The target is a SUEL-type lectin domain-containing protein from Chelatococcus, and the sequence used here may be just one domain of it. The site is a face of beta strands bordered by loops, with aromatic side chains set among polar and charged ones. The binder is a nanobody of 118 residues.

Target sequence: MRSIRSTAAIAVAAAAGLLGPAAPVDAASCEASQPCIVVRQAQYGLPGGGGKTCSAYSSVSNLCLGRSSCEIKVNNELCGDPAPGSRKTLFVSWQCDPDNREYFDSVQEYATMTIACEAPR

Starting nanobody: QVQLQESGGGLVQAGGSLRLSCAASGYTFSTYPNGWYRQAPGKEREFVAAISNLGWTIYADSVKGRFTISRDNAKNTVYLQMNSLKPEDTAVYYCAAYGRRPFSAHYWGQGTQVTVSS

Predicted complex (target, then binder):
Amino acid sequence: MRSIRSTAAIAVAAAAGLLGPAAPVDAASCEASQPCIVVRQAQYGLPGGGGKTCSAYSSVSNLCLGRSSCEIKVNNELCGDPAPGSRKTLFVSWQCDPDNREYFDSVQEYATMTIACEAPR
Amino acid sequence: QVQLQESGGGLVQAGGSLRLSCAASGYTFSTYPNGWYRQAPGKEREFVAAISNLGWTIYADSVKGRFTISRDNAKNTVYLQMNSLKPEDTAVYYCAAYGRRPFSAHYWGQGTQVTVSS
Repeated sequence: MRSIRSTAAIAVAAAAGLLGPAAPVDAASCEASQPCIVVRQAQYGLPGGGGKTCSAYSSVSNLCLGRSSCEIKVNNELCGDPAPGSRKTLFVSWQCDPDNREYFDSVQEYATMTIACEAPR
Repeated sequence: QVQLQESGGGLVQAGGSLRLSCAASGYTFSTYPNGWYRQAPGKEREFVAAISNLGWTIYADSVKGRFTISRDNAKNTVYLQMNSLKPEDTAVYYCAAYGRRPFSAHYWGQGTQVTVSS
């Protein structure tokens, strides 16, 4: 069984017995009937802007890990502010494992990008 | 019904250049991304380049620095400028339109042959 783990904030509940931290549920399972997002690139900033970008790869990959759909709020929390005073955009490219087709989208700052993989018909 | 018509392919010597064009119709061109794929004999179709509706570009590693994708919303046309061509670039090149969200290449042109001789 293949599993991907993440560390999550753990809420400790007091009860008749002490509950330890719950292990994160592994969310990654990628098959043709349930495709999962695999982020390929994520750049935030100004398109073609000569160093006015930063990589959002880690932020976006973590948000979408093991999912067939995820929402990404486009703002400076992704990787900081690479172009102060300019309205920035997020660009993401992804594949839908196990399918190797390339998907991509771009969305302006202050909007939400939804990326997804759909099951085959 | 989405229609994509490629042009600009041909035979070129290694080190040369070609510019491919793809005229698009049947959808709102300015709101969707477009791309180029290629298929060499005996190989799977592979990604070459794409351009988002907001101007972001992405390239396969094998063509980065040599190929440039661009779009002209007034002409509903996407272009692929191919410089420093190599024999390995020989393939049928397909224009792709990315349909509804989530965007994937859903629509294909008929393809245009590019042959790079040594």

Residues are numbered sequentially along each chain, not by an antibody scheme, and mutations are always in the binder. Every structure and effect described here is computed, and none has been confirmed by experiment.

At the start, the binder's CDR2 loop lies across target T89, F91 and S106, while residues from all three CDRs gather around target F104. The starting nanobody serves as the best design so far until a mutant outperforms it.

The first mutant is G55P/Y98L. G55 in CDR2 only grazes target P47, and Y98 in CDR3 rests against target F104. Predicted binding is greatly reduced. L98 still meets F104 and P55 forms a backbone hydrogen bond with target G48, but the binder shifts. Proline may restrict a loop that needs glycine's freedom, or leucine may be a poor substitute for a ring. Neither is kept.

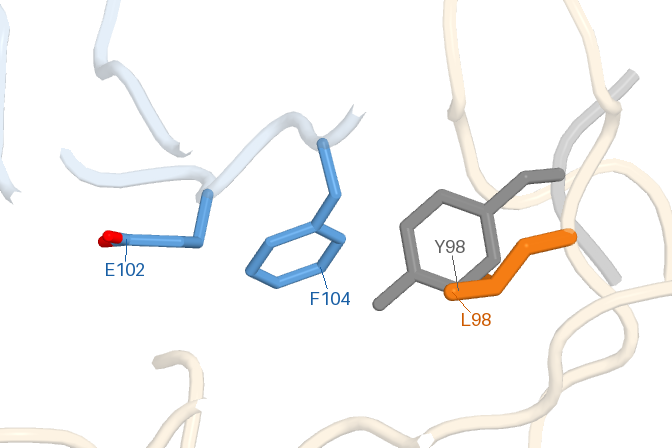
Y98L beside target E102 and F104, with the old side chain in gray, the new one in orange and target residues in blue. These views use one predicted model apiece and draw its polar contacts as dashes; the discussion ignores those that don't recur across predictions.

In N53I/P102L, the CDR2 asparagine being replaced brushes target S106, and the CDR3 proline sits against target W94. The predicted outcome is a loss of binding. I53 finds no steady partner, and L102 only skims target Y103 and A116. The binder moves, losing the salt bridge from its R101 to target D105 and the contact of its F103 with target F104. A disturbed CDR3 is a plausible cause, and the pair is dropped.

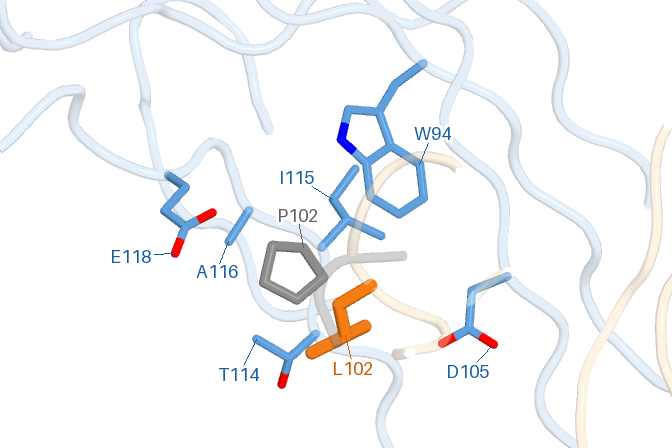
P102L near target W94, D105, A116 and E118.

W56F/Y98H changes two aromatics. W56 in CDR2 spreads over target Q43, G45, L46, P47, T53, T89 and F91 and hydrogen-bonds to T89, while Y98 touches target F104. With these mutations, the complex is expected to form less readily. H98 stays on F104, and framework E44 gains a hydrogen bond to target N100, but F56 loses G45 and T89. The smaller ring, which has no hydrogen-bond donor, may fit this patch less well. The starting design stands.

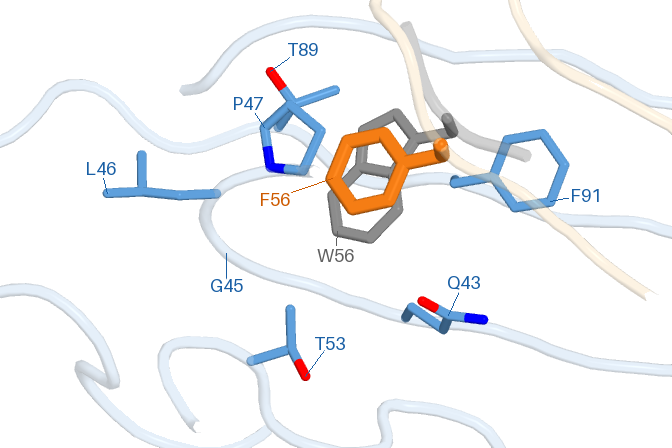
W56F among target Q43, L46, P47, T89 and F91.

P33I/W56M replaces that same tryptophan together with a CDR1 proline that touches target F104. The modelled interface is more stable. I33 reaches target F91 and D105 as well as F104, and M56 covers much of the tryptophan's patch, trading T53 for Y44 and giving up the hydrogen bond. The binder settles into a new position, with its F47 on target F104, A50 on target F91 and the Y59 backbone bonded to target Q41, although its F103 and S104 lose contacts. Flexible methionine and bulkier isoleucine may allow a closer fit around the two phenylalanines, but their shares cannot be separated. This becomes the best design so far.

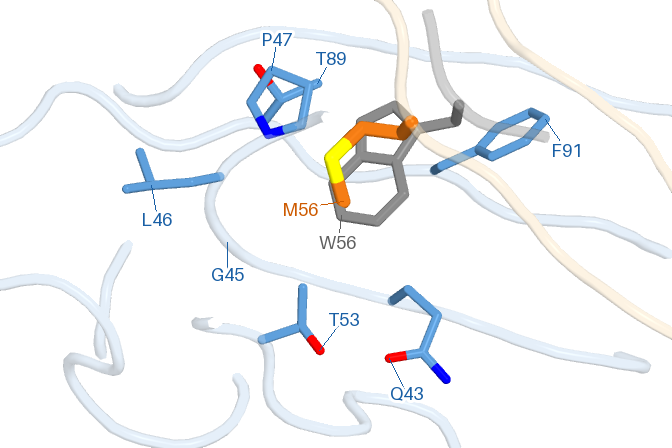
W56M among target Q43, G45, L46, P47, T89 and F91.

Y98R/R100L alters CDR3, where Y98 lies on target F104 and R100 now forms a salt bridge with target D105. Here the prediction is a decrease in binding. R98 makes only glancing contact with target Y103 and F104, and L100 hardly reaches D105. Losing an aromatic contact and a charge pair together probably explains the decline, and both mutations are set aside.

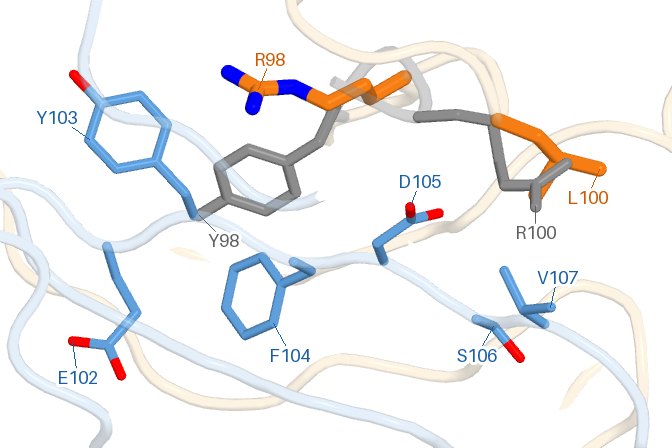
Y98R/R100L with target Y103, F104, D105 and S106.

S52Y/L54I falls in CDR2. S52 touches target F91 and hydrogen-bonds to target S106, and L54 nestles against target T89, S106 and V107. Computed binding is sharply reduced, and the mutant cannot be placed on the target with confidence. There are thus no new contacts to interpret, though a tyrosine may simply be too large for the space serine occupies. The pair is discarded.

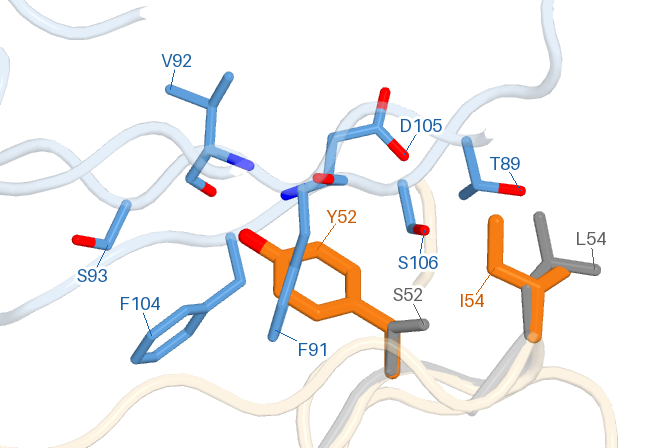
S52Y/L54I laid onto the earlier design's pose, near target T89, F91, F104 and S106.

H106D replaces a CDR3 histidine that leans on target Y103. The predicted outcome is no real change in binding. D106 forms a salt bridge with target R101, which perhaps only compensates for the packing given up. Histidine stays.

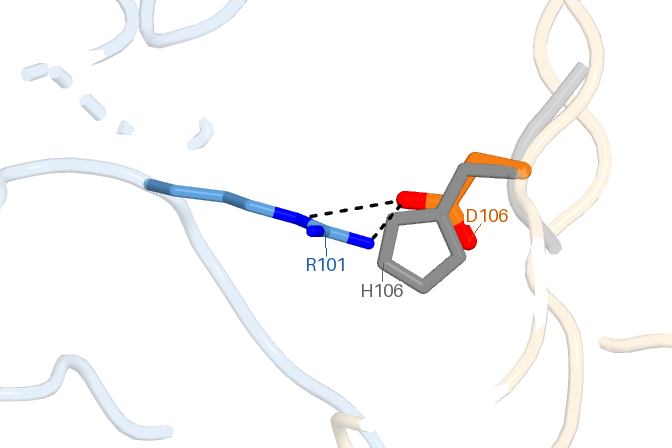
H106D and target R101, with the old binder laid onto the new pose.

Y98H/R101Y replaces the tyrosine on target F104 and a binder arginine that pairs with target D105. The complex is predicted to form more readily. H98 keeps the F104 contact, while Y101 lies against target W94 and A116 and makes a backbone hydrogen bond with F104. Binder I33, P102 and F103 lose contacts with target D105, Y103 and E118, respectively. Covering a hydrophobic patch with a ring may be worth more than the salt bridge, although neither mutation is tested alone. Both enter the best design so far.

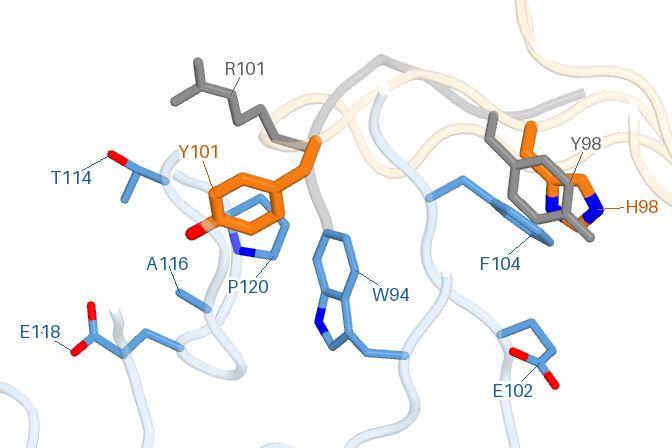
Y98H/R101Y with target W94, F104, T114 and A116.

Y59G/R100G removes two side chains. Y59 in CDR2 bonds to target Q41 through its backbone, and R100 engages both target D105 and the backbone of target S106. The modelled interface is much less stable. Neither glycine holds a steady contact, and binder Y101 loses both W94 and its backbone bond, despite small gains at I33 and F47. Two glycines probably loosen the loops as well as removing the charge pair. They are not retained.

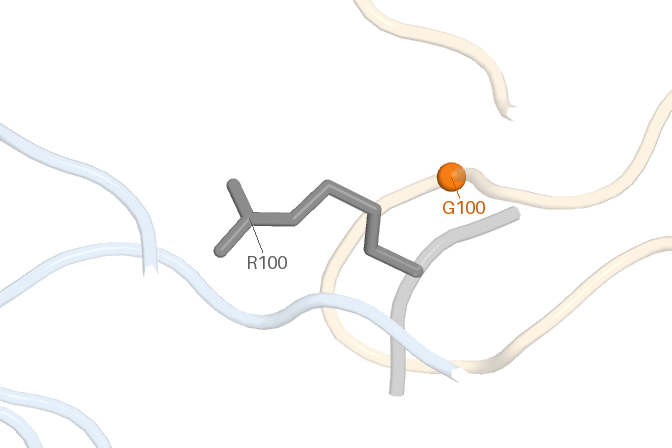
R100G, with the old binder laid onto the new pose and no target residue close enough to be drawn.

I51L/R100D changes a CDR2 isoleucine that just brushes target F91 and reverses the charge facing target D105. The prediction is a large decrease in binding. L51 has no steady contact, and D100 turns to target T89, S106 and Q108. The binder shifts, and although N53 gains a hydrogen bond, A50, L54 and M56 each lose some packing. Repulsion between the two aspartates is a reasonable guess, but I51L may contribute. The best design so far is unchanged.

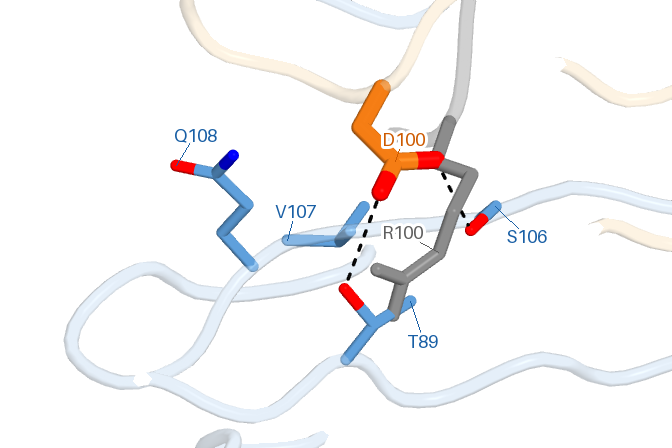
R100D near target T89, S106, V107 and Q108, with the old binder laid onto the new pose.

I58L is a conservative mutation in CDR2, where isoleucine sits among target Q41, Q43, F91 and F104. Predicted binding is improved. L58 touches the same residues, and binder Y101 actually loses its backbone bond with F104, so the contacts do not explain the gain. Leucine branches farther from the backbone and may fit the space more comfortably. It joins the best design so far.

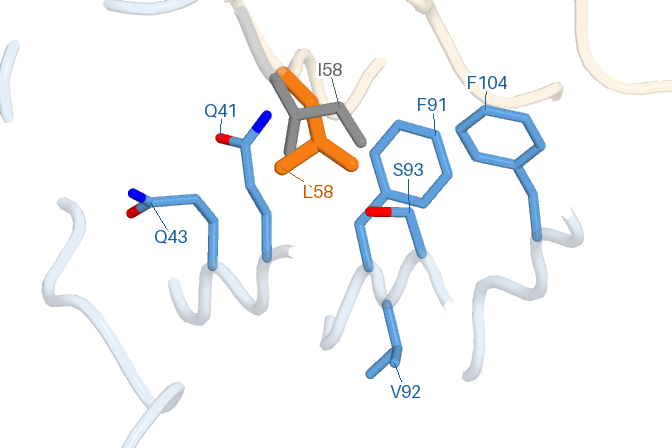
I58L among target Q41, Q43, F91 and F104.

F103L/H106D returns to CDR3. Binder F103 now has no steady partner, and H106 packs against and hydrogen-bonds to target R101. The computed outcome is essentially no change in binding. L103 is likewise unengaged, and D106 only grazes R101, suggesting that this edge of the interface is tolerant. Neither is adopted.

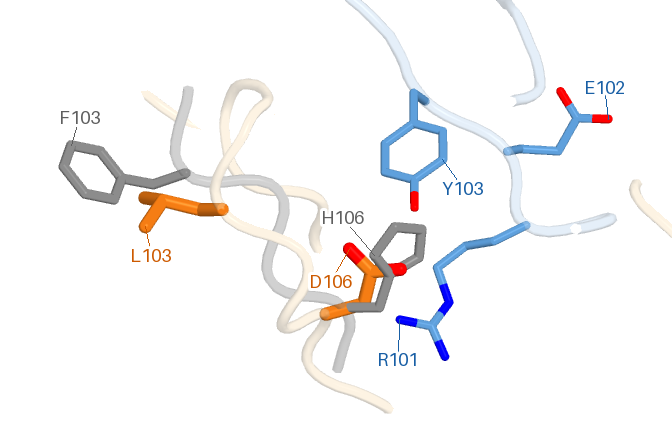
F103L/H106D beside target R101, E102 and Y103.

H106D is then made alone, again replacing the histidine bonded to target R101. The complex is expected to form about as readily as before. This time the aspartate makes a salt bridge with R101, apparently an even exchange of one polar interaction for another. Histidine remains.

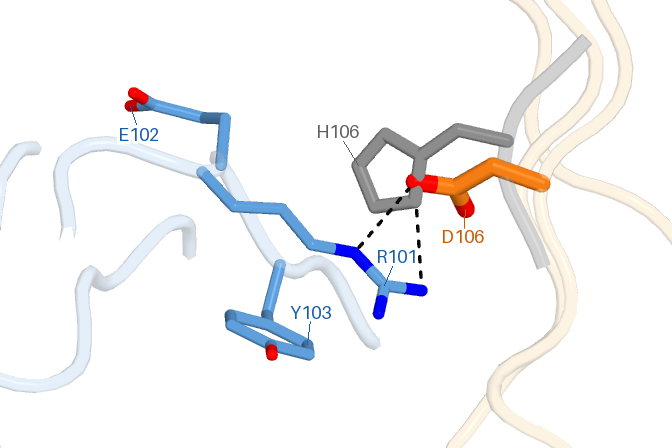
H106D beside target R101, E102 and Y103.

P102G/H106D combines that mutation with removal of a proline that now rests on target P120. The modelled interface is about as stable as before. D106 again pairs with target R101, G102 lightly touches target R101, Y103 and F104, and binder Y101 slips off target A116. These contacts seem to be exchangeable at little cost, and the mutant is not carried forward.

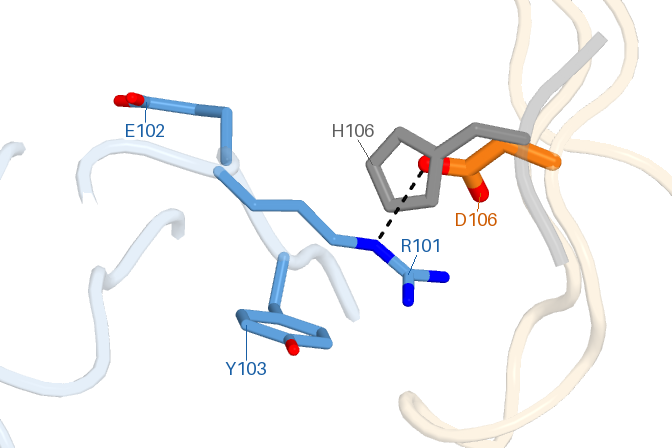
The H106D mutation of this pair, with target R101, E102 and Y103.

F103L by itself replaces the binder phenylalanine that lacks a steady target contact. The prediction shows no appreciable change in binding. Leucine makes no steady contact either, as expected for a position contributing little to the interface. Phenylalanine stays.

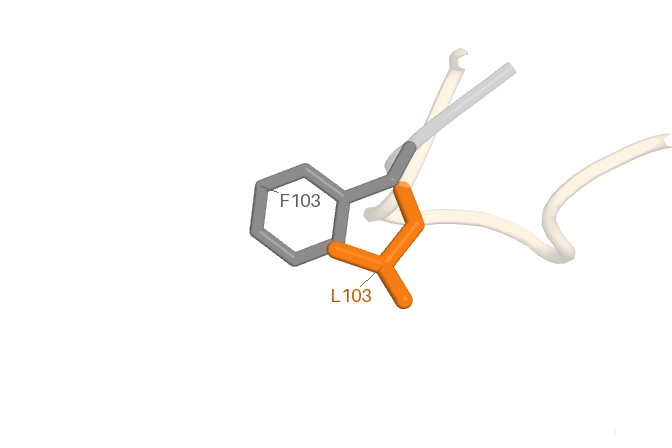
F103L, with no target residue close enough to be drawn.

L58M revisits the leucine among target Q41, Q43, F91 and F104. Predicted binding is about the same. M58 gives up Q43 but reaches target V92 and S93, and binder G55 gains a backbone hydrogen bond with target G48. Methionine, also hydrophobic and unbranched near the backbone, seems to serve equally well, and leucine is retained.

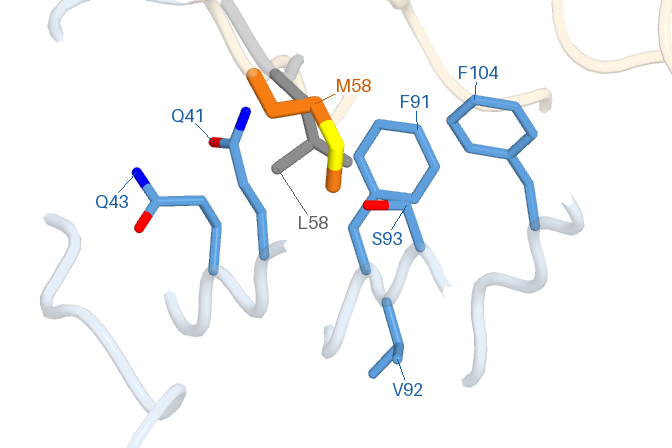
L58M among target Q41, F91, V92, S93 and F104.

T28A/P102G changes a CDR1 threonine with no steady contact and the proline on target P120. The expected outcome is no real change in binding. A28 remains unengaged, and G102 skims target W94, Y103 and F104. Binder Y101 again loses target A116, while E44 gains a hydrogen bond to target N100. The proline appears dispensable, but the mutant offers no advantage and is not kept.

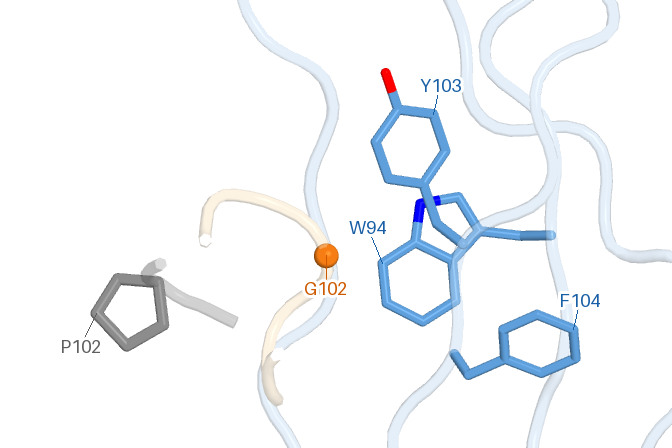
P102G near target W94, Y103 and F104, with the old binder laid onto the new pose.

L58K/Y59N replaces the leucine against target F91 and F104 and the neighboring tyrosine whose backbone bonds to target Q41. The complex is predicted to form far less readily, and no reliable binding arrangement emerges. Burying a charge beside two phenylalanines would be costly, though the loss of the tyrosine may also matter. Both are rejected.

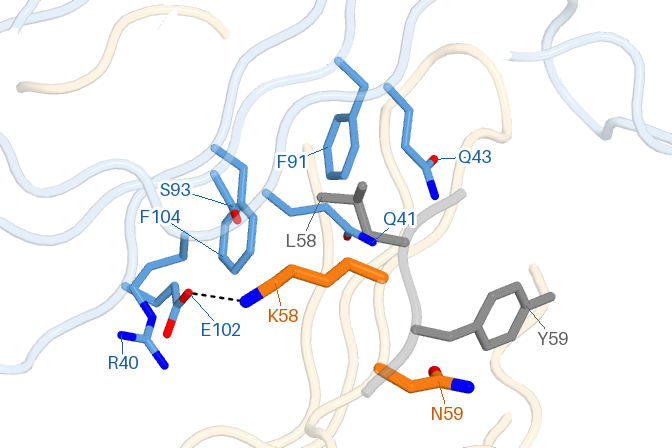
L58K/Y59N near target Q41, Q43, F91 and F104.

I51T/L58V shrinks two CDR2 side chains, the isoleucine grazing target F91 and the leucine among target Q41, Q43, F91 and F104. The modelled interface is far less stable. T51 still grazes F91, but V58 no longer reaches F104. Valine may be too short, and a polar residue at 51 may support the loop less well. The pair is dropped.

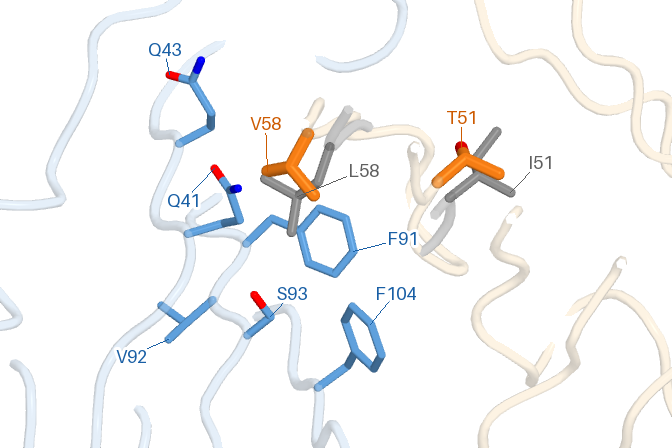
I51T/L58V near target Q41, Q43, F91 and F104.

The best design overall carries P33I/W56M/I58L/Y98H/R101Y. It is predicted to bind far better than the starting nanobody, with a confidently modelled interface.

Final nanobody: QVQLQESGGGLVQAGGSLRLSCAASGYTFSTYINGWYRQAPGKEREFVAAISNLGMTLYADSVKGRFTISRDNAKNTVYLQMNSLKPEDTAVYYCAAHGRYPFSAHYWGQGTQVTVSS

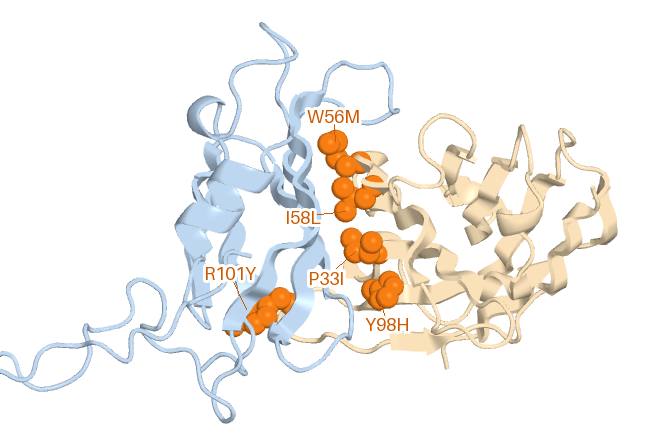
The whole final complex, with the target in pale blue, the binder in pale orange and side chains that differ from the start as orange spheres.

The predictions favor a binder that surrounds target F91 and F104 with mostly hydrophobic side chains: I33, framework F47, A50, a ring such as histidine at 98, and leucine or methionine at 58. Position 58 has the clearest evidence, since single mutations place both of those above isoleucine. Around this center, the favored design has flexible M56 along target Q43 to P47, L54 against target T89 and V107, and aromatic Y101 on target W94, T114 and A116. Its polar anchors are small S52 bonded to target S106, the Y59 backbone bonded to target Q41, and positively charged R100 paired with target D105.

The predictions argue against bulk at 52, proline at 55, a short or charged side chain at 58, replacing I51, and giving up the ring at 98 or the arginine at 100, although each of these warnings rests on double mutants. Binder positions 28, 103 and 106 tolerate the mutations tried, as does glycine at 102, and a new salt bridge to target R101 brings no predicted gain.